# Nanobody substitutions against a Bacillaceae site-specific integrase

The target is a site-specific integrase from Bacillaceae, or possibly one domain of it: MLLSEALENYQSDKMLEGYSLQTLKAYTVQYNLLVKHFPQEVKLEEIEHRDLKAYLVKDSERLKPASLGYRIHFVKSLFKWANDEGFIKNNPARKPKEPKTSIRI

The starting nanobody, numbered sequentially along its chain: QVQLQESGGGLVQAGGSLRLSCAASGTIFKNAIMGWYRQAPGKEREFVATILGLSITFYADSVKGRFTISRDNAKNTVYLQMNSLKPEDTAVYYCAVEGDISDEDDDEDDYWGQGTQVTVSS

Structure prediction before any mutation:
Amino acid sequence: MLLSEALENYQSDKMLEGYSLQTLKAYTVQYNLLVKHFPQEVKLEEIEHRDLKAYLVKDSERLKPASLGYRIHFVKSLFKWANDEGFIKNNPARKPKEPKTSIRI
Amino acid sequence: QVQLQESGGGLVQAGGSLRLSCAASGTIFKNAIMGWYRQAPGKEREFVATILGLSITFYADSVKGRFTISRDNAKNTVYLQMNSLKPEDTAVYYCAVEGDISDEDDDEDDYWGQGTQVTVSS
């Protein structure tokens, strides 16, 4: 699924969960900001944690803390939704865990 | 600079229908929030309908089931189909674009049309 195609499915699901019009308007703006940042042909599964961090850091000094917090919240909500729906296998909005132990040898 | 131009208003008998159109001149961001508001004489401007993306719609209770909002993103145009019109629908109808982020700084901008008169006679 392309990032640019996800809005309708995401907003439909959030509307059914009882999200208010004000919240859905705010999420539309946040989604459009995210789409504006990434290439048009990017798939949700191609977006990595470092890409999301770069997006959030880009405006971090310009934005008030509440505005940045809202943007972080939206990014986490979108990628949790994409993971829960099965569009992506790993949630890039969570910090990657360092491998602690694997089969070594 | 974005300018919004409404059309399709006029005089109609109660029970009739009108279709309003609003075209945006200039650049707005794809899937910018578009909507309709109205103001009757001596009253404050009130919400009528909004569309998020292509198909997520909300309506004021007073128009639900009678009015339908839709959009054509290729034309940057939003429509309001108004059926079963009542005298209390008489107002100036305004088109709005909300939260547009087309500018260089990604700041949210709101734009309003000049309005189109809808008059519903008994």

All structures and effects described here come from computer predictions, and none has been measured.

1. What happens when the binder takes Leu52→His, Gly99→Arg and Asp106→Thr? Leu52 lies against target Leu24 and Lys25, Gly99 grazes target Val29, and Asp106 forms salt bridges with target Lys36 and Lys58. The candidate ranks far lower, and the starting sequence remains the working design. It has no reliable placement on the target, so contacts cannot explain the loss.

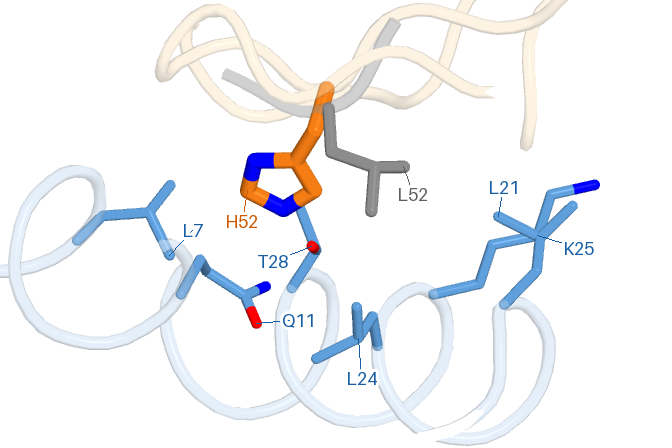
Binder Leu52→His, overlaid on the earlier pose near target Leu24 and Lys25, with the old side chain gray, the new one orange and target residues blue. In every panel, a dashed line is a polar contact in that particular model; the text counts only contacts that most of the models share.

2. How do Ile33→Tyr, Asp103→Glu and Glu108→Pro fare? In CDR1, Ile33 touches target Lys25 and Thr28. In CDR3, the Asp103 backbone hydrogen-bonds to target Lys36, and Glu108 touches target Val29. The predicted effect is positive, and all three enter the working design. Tyr33 hydrogen-bonds to target Gln11 and meets Leu21, Leu24 and Lys25, while the CDR3 pair keep their contacts. A ring that covers leucines and carries a polar tip plausibly helps, though it is not tested alone.

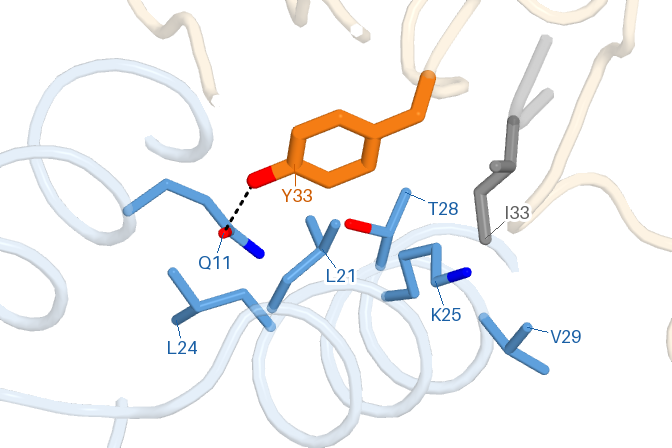
Binder Ile33→Tyr among target Gln11, Leu21, Leu24, Lys25 and Thr28.

3. What follows from Ile56→Asn, Glu98→Gln and Ser102→Asp? Ile56, in CDR2, rests on target Glu8, Gln11 and Ser12. Glu98 forms a salt bridge with target Lys25, and Ser102 brushes target Lys36. The set is expected to hurt badly and is dropped. The pose shifts, Asn56 trades its packing for a hydrogen bond to target Gln11, and neutral Gln98 loses the salt bridge. Either loss could matter.

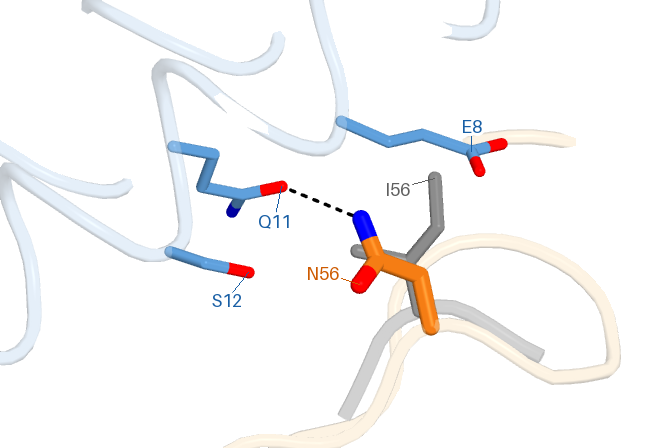
Binder Ile56→Asn by target Glu8, Gln11 and Ser12, with the old binder overlaid on the new pose.

4. Where do Ile56→Phe, Ile101→Val and Pro108→Asp lead? Ile56 covers target Glu8, Gln11 and Ser12, Ile101 covers target Val29, Asn32 and Leu33, and Pro108 meets target Val29. This candidate ranks much lower and is set aside. Phe56 extends to target Met15 and Leu24, but hydrogen bonds vanish between binder Tyr33 and target Gln11 and between the binder's Ser55 backbone and target Glu8. The ring may crowd its neighbours.

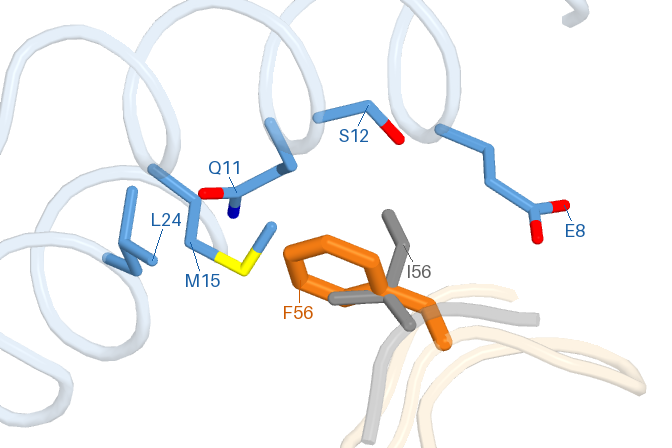
Binder Ile56→Phe beside target Glu8, Gln11, Ser12, Met15 and Leu24.

5. What does Asp100→Leu do alone? Binder Asp100 only skims target Val29 and Asn32. The substitution is expected to help and joins the working design. Leu100 makes no lasting contact itself, but the backbones of binder Ser102 and Asp105 gain hydrogen bonds to target Lys36, while binder Gly99 loses its bond to target Asn32. Removing a charge may let this very acidic loop settle differently.

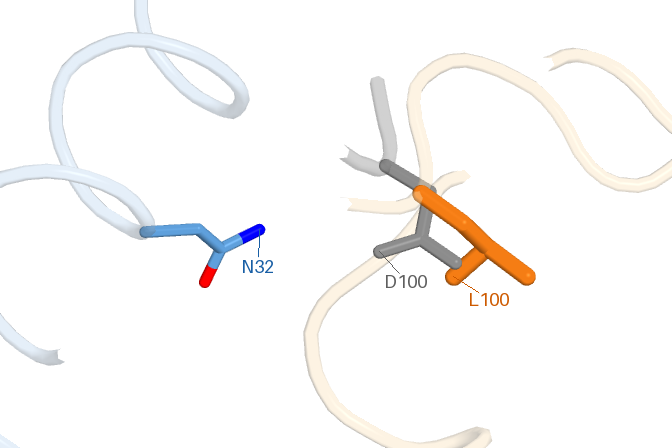
Binder Asp100→Leu near target Asn32.

6. And Asp105→Ser? Binder Asp105 hydrogen-bonds through its backbone to target Lys36. The ranking is essentially unchanged, so the working design keeps aspartate. Serine makes the same bond, which suggests that the main chain matters more here than the charge.

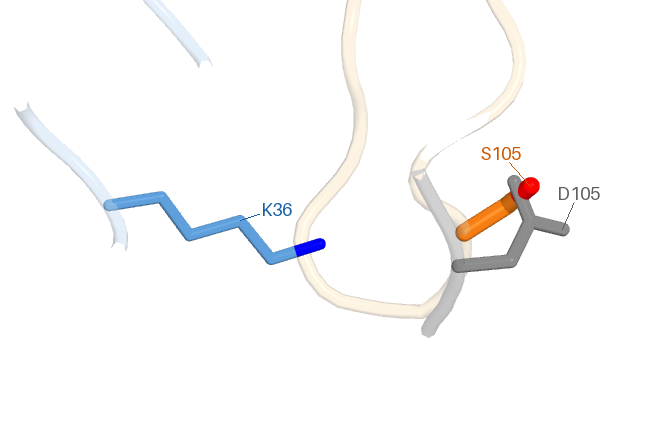
Binder Asp105→Ser next to target Lys36.

7. What comes of Asn31→Met, Leu52→Ile and Pro108→His? Binder Asn31 touches target Leu7 and bonds through its backbone to target Asn32. Leu52 now sits against target Leu7 and Gln11, and Pro108 against target Val29. The predicted effect is strongly negative, and none is kept. The binding position becomes uncertain, leaving no contacts to interpret.

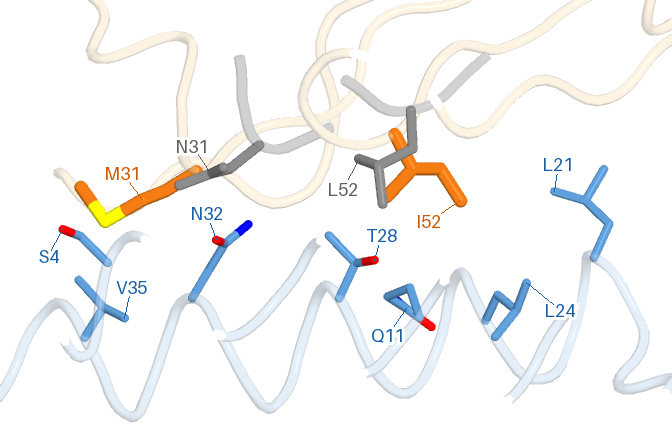
Binder Asn31→Met and Leu52→Ile near target Ser4, Gln11, Leu24 and Asn32.

8. How does the binder respond to Tyr33→Arg, Thr50→Met and Ser102→Glu? Tyr33 spans target Gln11, Leu21, Leu24 and Lys25, Thr50 touches target Leu21, and the Ser102 backbone bonds to target Lys36. Ranking far lower, the candidate is discarded. No dependable pose emerges, so it is only a guess that arginine's charge sits poorly beside the target's leucines and Lys25.

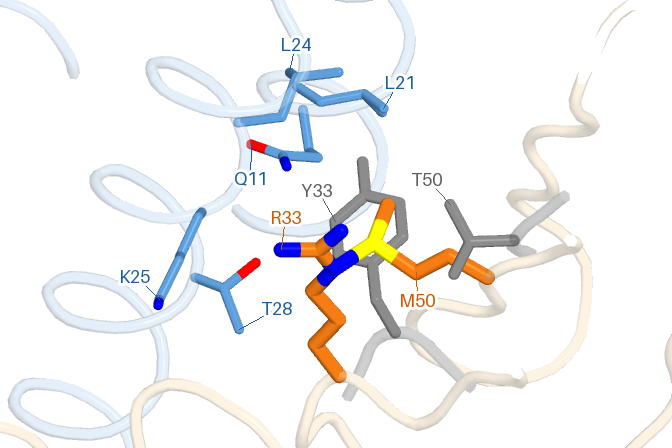
Binder Tyr33→Arg and Thr50→Met by target Gln11, Leu21, Leu24 and Lys25.

9. What about Lys30→Arg, Ile101→Val and Asp109→Glu? Binder Lys30 and Asp109 have no persistent partners, while Ile101 touches target Asn32 and Leu33. The candidate ranks higher and becomes the working design. Arg30 forms a salt bridge with target Glu5, Val101 adds target Val29, and Glu109 stays free. Binder Asn31 gains a hydrogen bond to the target's Ser4 backbone, and binder Gly99 regains its bond to target Asn32. Arginine's broad charged tip may anchor CDR1, but the credit cannot be divided.

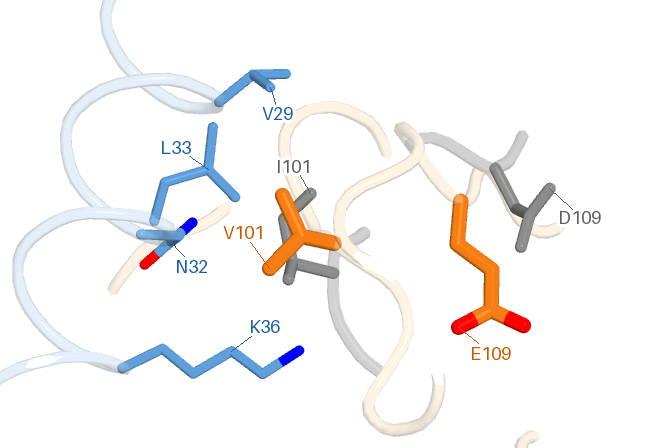
Binder Ile101→Val and Asp109→Glu, with target Val29, Asn32, Leu33 and Lys36.

10. What is the effect of Ile56→Phe, Phe58→Leu and Leu100→Ile? Ile56 lies along target Glu8, Gln11 and Ser12, Phe58 covers target Met15, Leu21 and Leu24, and Leu100 lightly touches target Val29 and Asn32. Together they are expected to hurt greatly and are not adopted. Leu58 falls short of target Leu24. Phe56 reaches it, but binder Tyr33 again loses its bond to target Gln11, consistent with crowding.

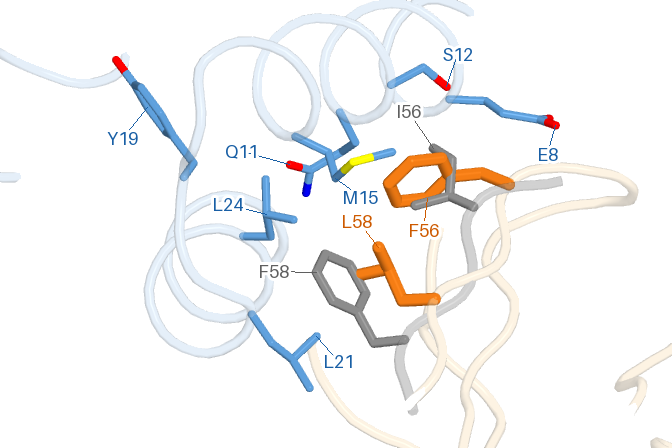
Binder Ile56→Phe and Phe58→Leu near target Gln11, Met15, Leu21 and Leu24.

11. How do Leu54→Pro, Phe58→Leu and Ser102→Gly compare? The backbones of Leu54 and Ser102 bond to target Glu8 and Lys36 respectively, and Phe58 covers target Met15, Leu21 and Leu24. The ranking falls sharply, so the working design stands. Gly102 keeps its bond, but proline has no backbone NH to offer target Glu8, and Leu58 again misses target Leu24. Both losses probably contribute.

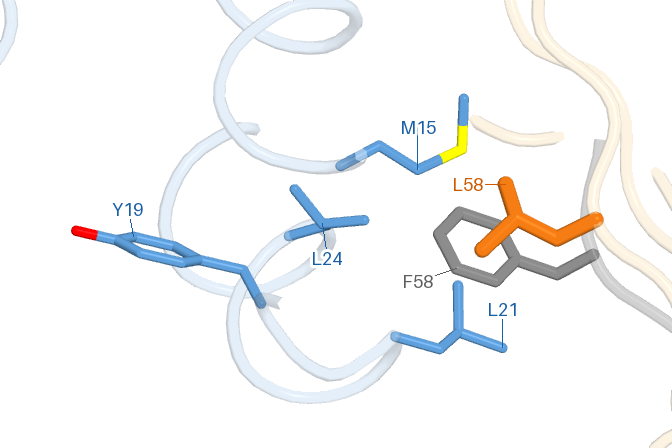
Binder Phe58→Leu among target Met15, Tyr19, Leu21 and Leu24.

12. What do Tyr33→Phe, Leu52→Ile and Gly53→Tyr bring? Tyr33 bonds to target Gln11, Leu52 touches target Leu7 and Gln11, and Gly53 just reaches target Glu8. The predicted effect is negative, and they are left out. Phe33 keeps the ring's packing but lacks the bonding hydroxyl, and Ile52 merely brushes target Thr28. Tyr53 engages target Leu7 and Glu8, yet binder Leu54 and Ser55 lose their backbone bonds to Glu8, perhaps because the turn is distorted.

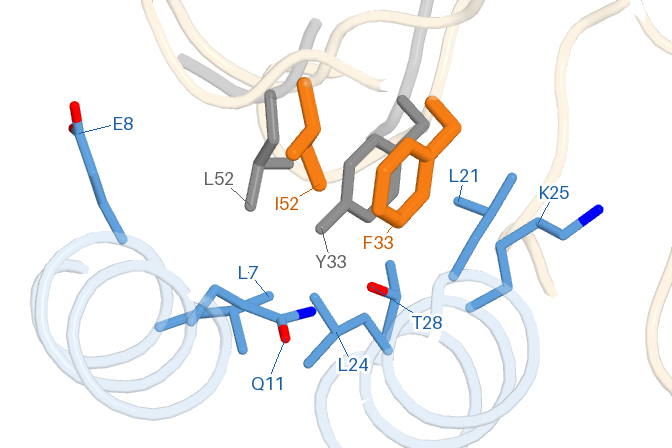
Binder Tyr33→Phe and Leu52→Ile near target Leu7, Gln11, Leu24 and Thr28.

13. Where does a candidate with Asn31→Gln, Gly99→Phe and Leu100→Ile rank? Binder Asn31 engages target Ser4, Leu7, Tyr31 and Asn32, the Gly99 backbone bonds to target Asn32, and Leu100 skims target Val29 and Asn32. It ranks far lower and goes no further. Gln31 preserves its contacts and Ile100 has no steady ones, while Phe99 leans on target Lys25 and Val29 and loses the backbone bond. This spot may have little room for a side chain.

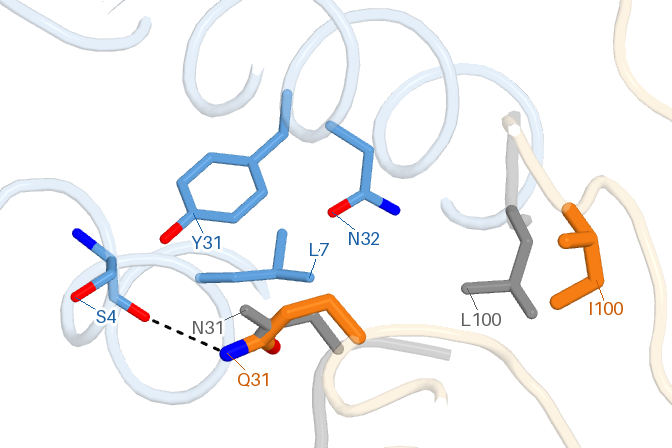
Binder Asn31→Gln and Leu100→Ile, with target Ser4, Leu7, Tyr31 and Asn32.

14. What results from Asn31→His, Ser102→Gln and Glu103→Trp? Binder Asn31 meets target Ser4, Leu7, Tyr31 and Asn32, while the other two bond through their backbones to target Lys36. A large negative effect is predicted, and the working design stays. All three keep their contacts, and Trp103 also rests against Lys36. However, binder Gly99 loses its bond to target Asn32, and binder Asp106 its salt bridge with target Arg62. Bulkier residues may unsettle CDR3.

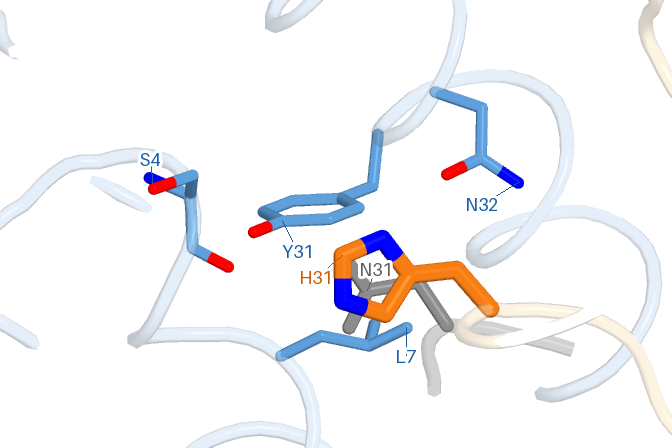
Binder Asn31→His among target Ser4, Leu7, Tyr31 and Asn32.

15. What does Tyr33→Pro do by itself? Binder Tyr33 bonds to target Gln11 and lies across Leu21, Leu24 and Lys25. The substitution is expected to hurt severely, so tyrosine remains. Pro33 touches only target Lys25 and Thr28, and binder Asn31 loses its bonds to target Ser4 and Asn32. Proline probably both vacates the ring's space and reshapes CDR1.

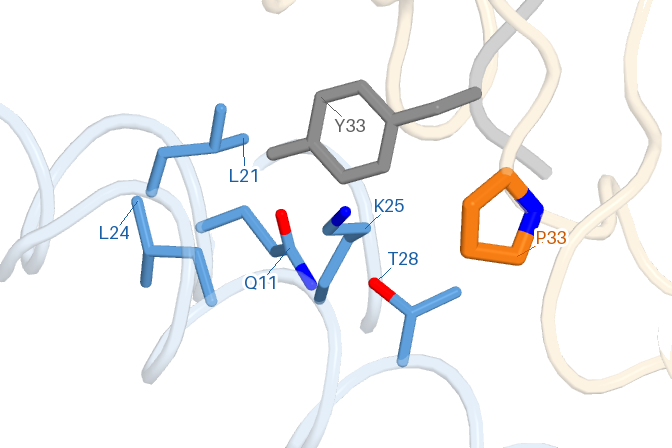
Binder Tyr33→Pro beside target Gln11, Leu21, Leu24, Lys25 and Thr28.

16. How do Leu52→Ser, Gly53→Ser and Ile56→Leu turn out? Leu52 touches target Leu7 and Gln11, Gly53 grazes target Glu8, and Ile56 rests on target Glu8, Gln11 and Ser12. The candidate ranks much lower and is not retained. Neither new serine holds a contact, Leu56 moves toward target Met15, and binder Ser55 loses its bonds to target Glu8. CDR2 seems to need close-fitting nonpolar side chains here.

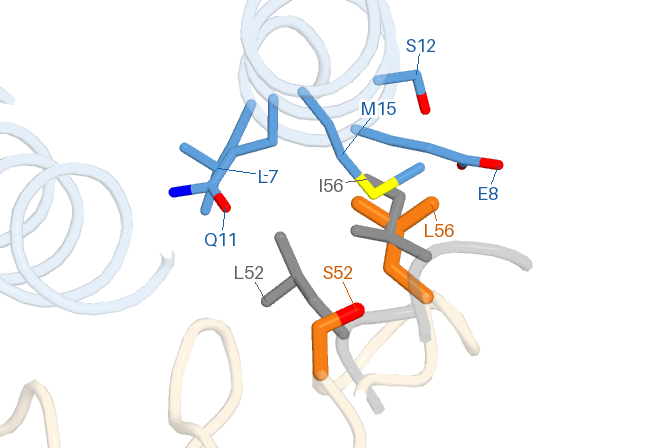
Binder Ile56→Leu and Leu52→Ser near target Leu7, Glu8, Gln11, Ser12 and Met15.

The best design is candidate 9, which ranks far higher than the start and has a confidently predicted interface. It carries Lys30→Arg, Ile33→Tyr, Asp100→Leu, Ile101→Val, Asp103→Glu, Glu108→Pro and Asp109→Glu.

Its sequence is: QVQLQESGGGLVQAGGSLRLSCAASGTIFRNAYMGWYRQAPGKEREFVATILGLSITFYADSVKGRFTISRDNAKNTVYLQMNSLKPEDTAVYYCAVEGLVSEEDDDPEDYWGQGTQVTVSS

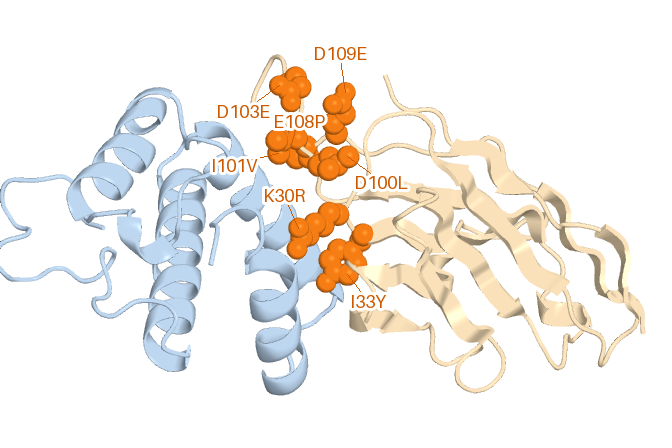
The final complex, with the target pale blue, the binder pale orange and side chains that differ from the start as orange spheres.

For this largely helical target surface, the predictions favor aromatic cover of Met15, Leu21 and Leu24, supplied by binder Tyr33 and Phe58, with the tyrosine hydroxyl reaching target Gln11. In CDR2 they favor nonpolar Leu52 and Ile56 flanking a turn whose Leu54 and Ser55 hydrogen-bond to target Glu8. Complementary charges complete the fit: binder Arg30 with target Glu5, binder Glu98 with target Lys25, and binder Asp106 with target Lys36 and Arg62. Binder Asn31, Gly99 and the stretch around Glu103 hold target Asn32 and Lys36 through backbone bonds, and position 100 does better with leucine than aspartate.

The predictions disfavor proline at binder position 33. Less certainly, since these substitutions come in groups, they argue against proline at 54, bulk at 53, 56 or 99, and a smaller side chain at 58. Added packing is not expected to pay when it costs the surrounding hydrogen bonds.